# Substitutions in a minibinder against a Paenibacillus short chain dehydrogenase

The surface this 85-residue minibinder covers on its target, a short chain dehydrogenase from Paenibacillus, is a largely nonpolar patch formed by two helical stretches and an adjoining loop.

Target sequence: MDEAMMVVSTGHGEAGKNFVDVLLKRGFAVVVLVHSEEEGEQLQSLGAVTVRYIQEMADRNQLPLEFVVKNAFVFENSLPQCCQDIELCRSLCPQQLYVVSSNRAPVGLVYKGLGATYVIHSRSGDVSFLL

Starting binder sequence: GLKELLAVVKEAAKTSKYKEELEYLIGIIETILTYRSKGPRAEKDPEYQFAVRVFRAVLPILFEMLRDDGVTVYGPGKTFDHYFN

Computed backbone of the complex, before any changes:
Amino acid sequence: MDEAMMVVSTGHGEAGKNFVDVLLKRGFAVVVLVHSEEEGEQLQSLGAVTVRYIQEMADRNQLPLEFVVKNAFVFENSLPQCCQDIELCRSLCPQQLYVVSSNRAPVGLVYKGLGATYVIHSRSGDVSFLL
Amino acid sequence: GLKELLAVVKEAAKTSKYKEELEYLIGIIETILTYRSKGPRAEKDPEYQFAVRVFRAVLPILFEMLRDDGVTVYGPGKTFDHYFN
């Protein structure tokens, strides 16, 4: 069973999409969980990425069986959405769960309390240094 | 109690710079109270369990956010068990 990097939601702007592009260019297997068809279509244009729609996963209550999740990266869109995304990622048992946040409120402790291993505060959202 | 905390958070959310965050917490507390009104079996529901996890995670910073907005809060430094029960 192959390992993959997982990205959940691409967040605001281009940060998540750019990170997926970096992962693909460095040769990682990548699974991206998205909330919308528009988001998914933009990501599939980047290359050989596996895209899954979060609503479909909720309806089927299934994890893609082709991969073991190594690291998961949640790109924060909003507090409610990010909390739900962390809960989903937690159920997939990643080795490390990163949350990339630009929120000015002190919500990072909430994300850690829900199971994030690290919360990265970044206005650019560029977390390529983690690789 | 949880109902008393809900009233405080609802009032604070009217003027808070953390309005969006406090409104999410209001929804979380209301979810908890709704499931509790259905009896102990309802507390096994994954939606209730998720709401409790969020409430536990947010409580340490809730009073920090309220104080930053200038809201007077009674019972500072209380634990999860104090407010949840």

The binder initially meets this patch with Y18 in a loop, E21 and Y24 on helix 2, and F50, R53, V54, A57, V58, I61 and M65 on helix 4. Each candidate makes one substitution in the incumbent, the best design so far, and is compared with it. All structures and effects on binding are computed rather than measured.

## I61->A

Q: Hypothetically, would I61->A make this design bind worse or better?

A: Better, by prediction, and it becomes the incumbent. On helix 4, isoleucine rests against target P106, L109 and V110, which alanine only grazes. Binder Y24 also loses contact with target C83. Reduced contact does not itself explain a gain, but isoleucine may be too bulky to sit comfortably here.

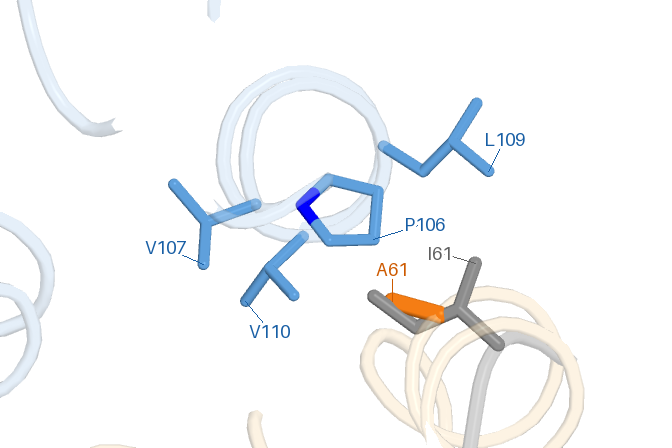
I61->A beside target P106, V107, L109 and V110, with the old side chain gray, the new one orange and target residues blue. Dashes in these pictures mark polar contacts in a single prediction; the text counts only contacts that most of the models share.

## V73->G

Q: Does the V73->G candidate retain less affinity than the incumbent?

A: No, it is predicted to hold more, and the substitution is carried forward. Neither residue at this loop position keeps contact with the target, although binder A61 now settles against target P106. Glycine's flexibility may help indirectly by relaxing the loop.

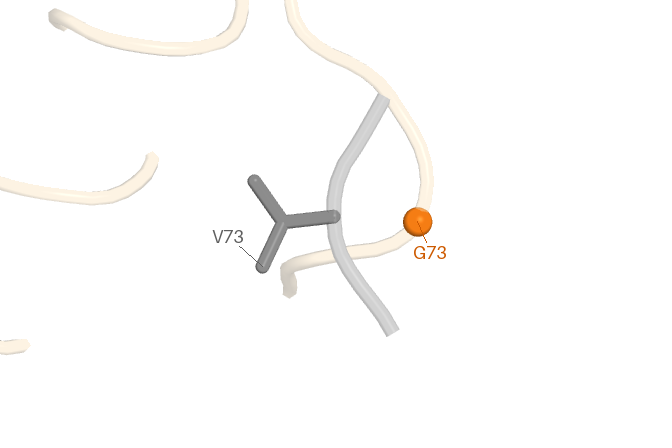
V73->G, with no target residue near enough to draw.

## K17->H

Q: True or false: K17->H would cost the design some binding.

A: False; modelled binding is retained at about the same level. Lysine in this loop has no lasting target contact, and histidine only brushes target R104, apparently too lightly to matter. The incumbent stays.

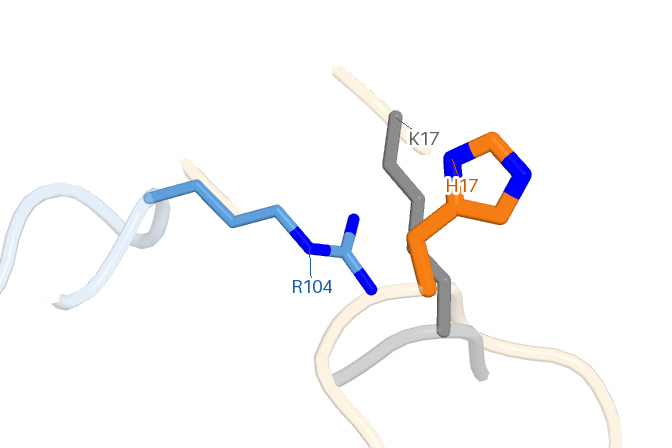
K17->H beside target R104.

## A57->M

Q: Would A57->M make binding worse or better?

A: Far worse, as computed, so A57 stays. This helix 4 alanine lies against target V110, G113 and L114, whereas methionine loses L114. Because G113 has no side chain, the helices can approach closely, and a long methionine may wedge them apart.

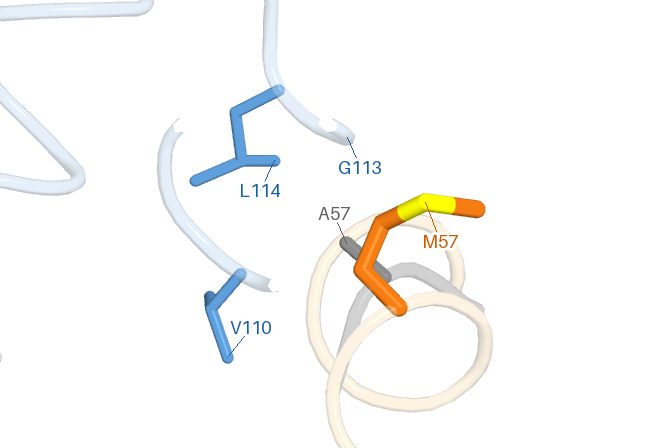
A57->M beside target V110, G113 and L114.

## F50->I

Q: Does the F50->I candidate keep less affinity than the incumbent?

A: Yes, it is predicted to keep far less, and F50 remains. The helix 4 phenylalanine covers target C83, Q84 and E87. With isoleucine, the binder cannot be placed reliably, so its contacts are unknown. A shorter, branched side chain probably cannot replace the broad ring.

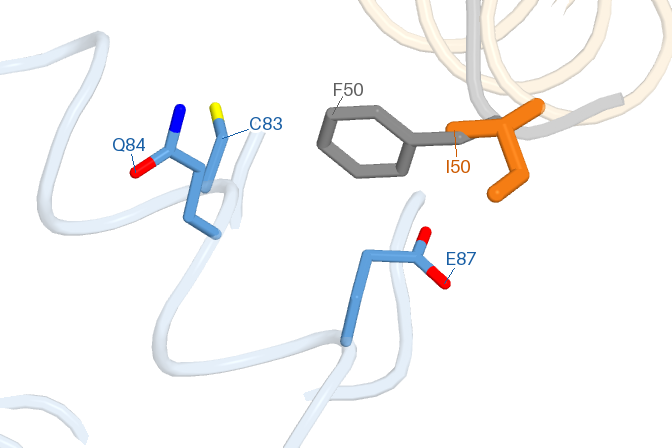
F50->I with target C83, Q84 and E87.

## K17->W

Q: True or false: K17->W would weaken binding.

A: False; expected binding is about the same, and K17 is kept. Like lysine, tryptophan finds no stable target partner from this loop, so its large ring appears to add nothing to the interface.

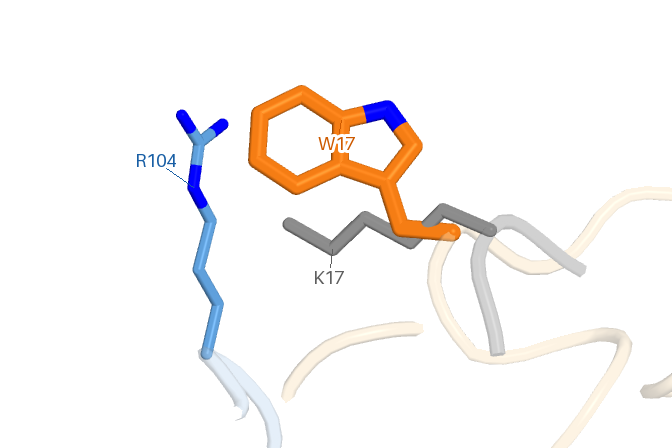
K17->W with target R104.

## V58->F

Q: Hypothetically, would V58->F leave this a worse binder or a better one?

A: Far better in the prediction, making it the incumbent. From helix 4, valine contacts only target V110, while phenylalanine reaches both L79 and V110. The ring plausibly fills a nonpolar gap between the two target helices. Binder A61 meanwhile shifts from target P106 to L109.

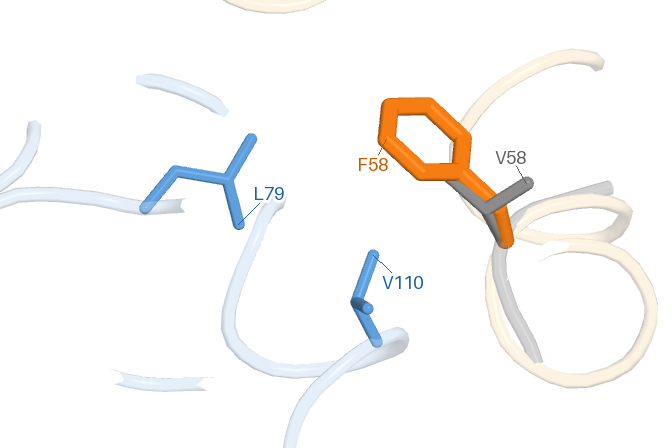
V58->F beside target L79 and V110.

## E20->D

Q: Does the E20->D candidate retain less affinity than the incumbent?

A: No, its computed affinity is about the same, so E20 stays. Neither side chain at this helix 2 position steadily engages the target, and aspartate preserves the negative charge while being one carbon shorter.

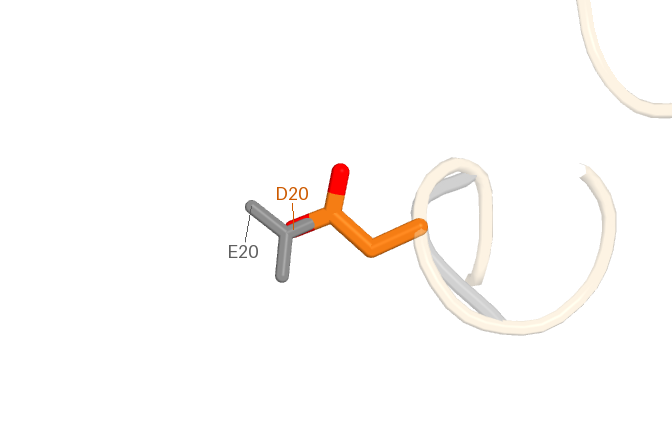
E20->D, with no target residue close enough to show.

## F58->L

Q: True or false: F58->L would sacrifice some binding.

A: True, a loss is predicted, and F58 is kept. Leucine still meets target V110 but, like valine, misses L79. This suggests that nonpolar character alone is not enough, and that the ring's reach matters.

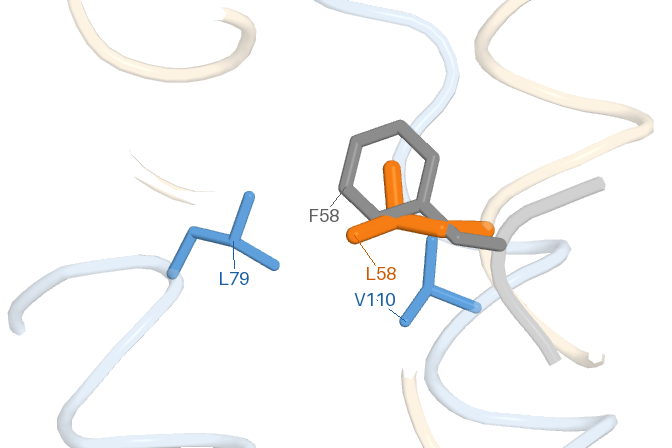
F58->L beside target L79 and V110.

## E64->M

Q: Would E64->M make the design worse at binding or better?

A: Neither, as modelled, so the incumbent stands. Glutamate on helix 4 leans against target P106 and L109, while methionine touches only P106. Its greater hydrophobicity may offset the lost contact.

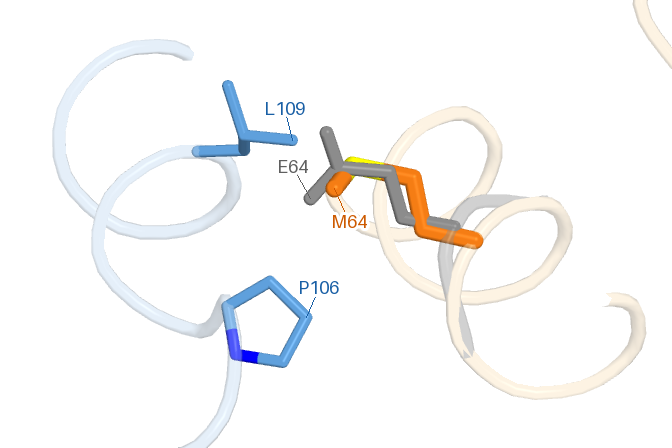
E64->M beside target P106 and L109.

## R53->E

Q: Does the R53->E candidate hold less affinity than the incumbent?

A: No, it is expected to hold about as much, and R53 remains. The helix 4 arginine forms a salt bridge with target E87, whereas glutamate pairs with target R90. Binder Y24 also gains target C83, and binder F50 gains target L114. Having both charges nearby probably lets the target accommodate the reversal.

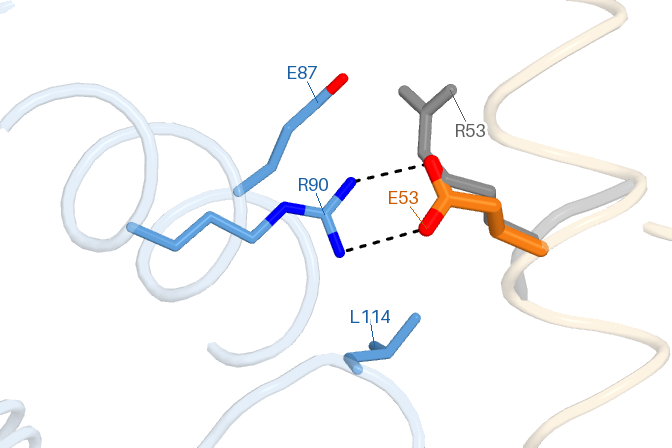
R53->E with target E87, R90 and L114.

## V54->W

Q: True or false: V54->W would cost the binder some affinity.

A: True, and the predicted loss is large, so V54 stays. Valine on helix 4 sits against target L114. Tryptophan keeps that contact and adds target C83, Q84 and E87, with a hydrogen bond to E87. However, binder F50 loses target C83 and Q84, and binder A57 loses target V110. The large ring seems to gain its contacts by displacing its neighbours.

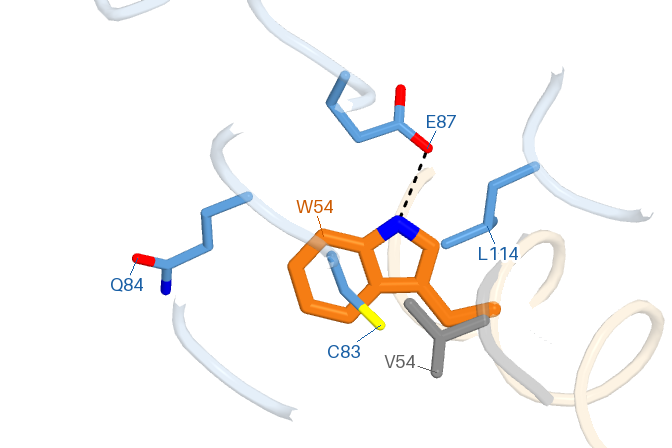
V54->W beside target C83, Q84, E87 and L114.

## A61->T

Q: Hypothetically, would A61->T worsen binding or improve it?

A: Neither, by computation, and A61 is kept. Alanine contacts target L109. Threonine instead meets target P106 and V110 and hydrogen bonds to the P106 backbone, while binder Y24 regains target C83. Threonine appears small enough to fit, though the exchange brings no clear advantage.

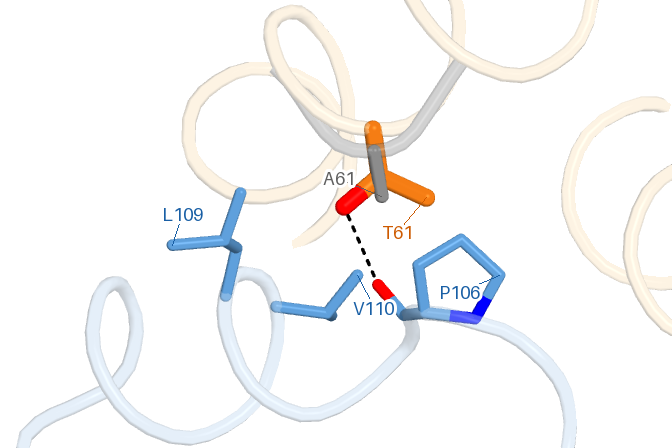
A61->T beside target P106, L109 and V110.

## H82->Y

Q: Does the H82->Y candidate retain less affinity than the incumbent?

A: No, its predicted affinity is much the same, so H82 stays. Neither ring on helix 5 maintains contact with the target, which likely explains the indifference.

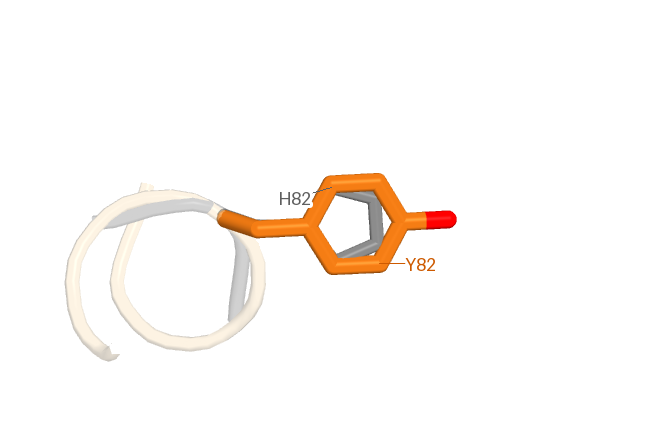
H82->Y, with no target residue within drawing range.

## G70->N

Q: True or false: G70->N would give up some binding.

A: False; computed binding is roughly preserved, and the incumbent is unchanged. Neither glycine nor asparagine has a persistent target contact from this loop. Both suit turns, which may make them interchangeable here.

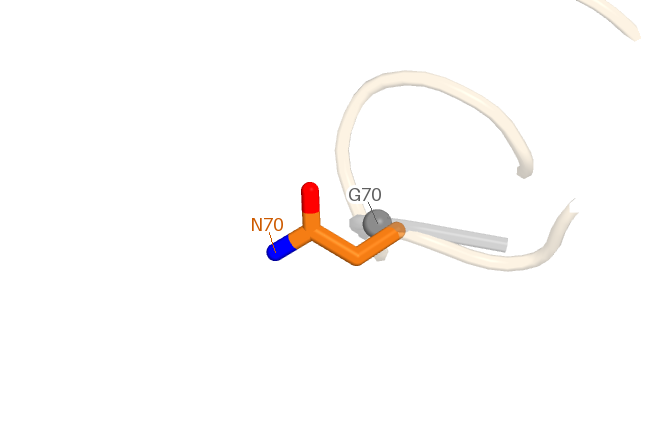
G70->N, with no target residue near enough to appear.

## R53->K

Q: Would R53->K make this binder worse or better?

A: Neither, according to the prediction, so R53 is kept. Lysine preserves arginine's positive charge and its salt bridge with target E87, suggesting that this pairing does not need arginine's particular shape.

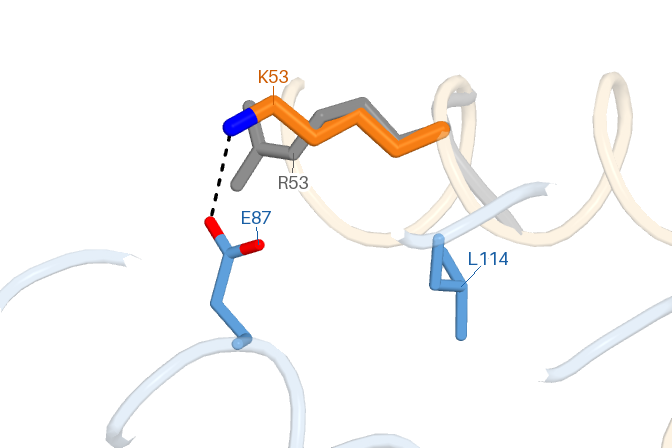
R53->K with target E87 and L114.

## The design with V58->F, I61->A and V73->G

The best design overall carries these three substitutions. It is predicted to bind far better than the start, and its interface is modelled with confidence.

Final binder sequence: GLKELLAVVKEAAKTSKYKEELEYLIGIIETILTYRSKGPRAEKDPEYQFAVRVFRAFLPALFEMLRDDGVTGYGPGKTFDHYFN

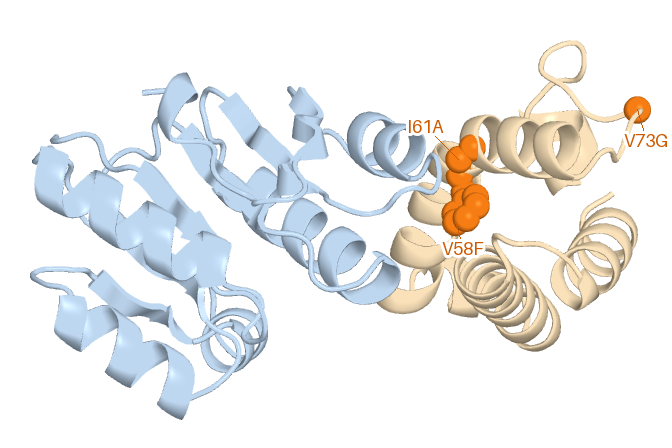
The whole complex, with the target pale blue, the binder pale orange and the V58->F, I61->A and V73->G positions as orange spheres.

The predictions favor an interface carried by binder helix 4, with phenylalanines at two sites: F50 over target C83, Q84 and E87, and F58 spanning target L79 and V110. Around them they favor compact binder side chains: V54 against target L114, A57 against target V110, G113 and L114, and alanine or threonine at position 61. Binder position 53 accepts either charge, pairing with target E87 or R90.

Binder Y18, E21, Y24, E64 and M65 complete the footprint around target L79, P80, A105, P106 and L109, with E21 hydrogen bonding to target N103. Of these, only E64 is varied, and it tolerates methionine. Away from the interface, the predictions favor glycine over valine at binder position 73 and are indifferent to the substitutions at 17, 20, 70 and 82.

The predictions disfavor replacing either phenylalanine with a smaller aliphatic residue, or placing bulky side chains at binder positions 54, 57 and 61, even when these touch more of the target.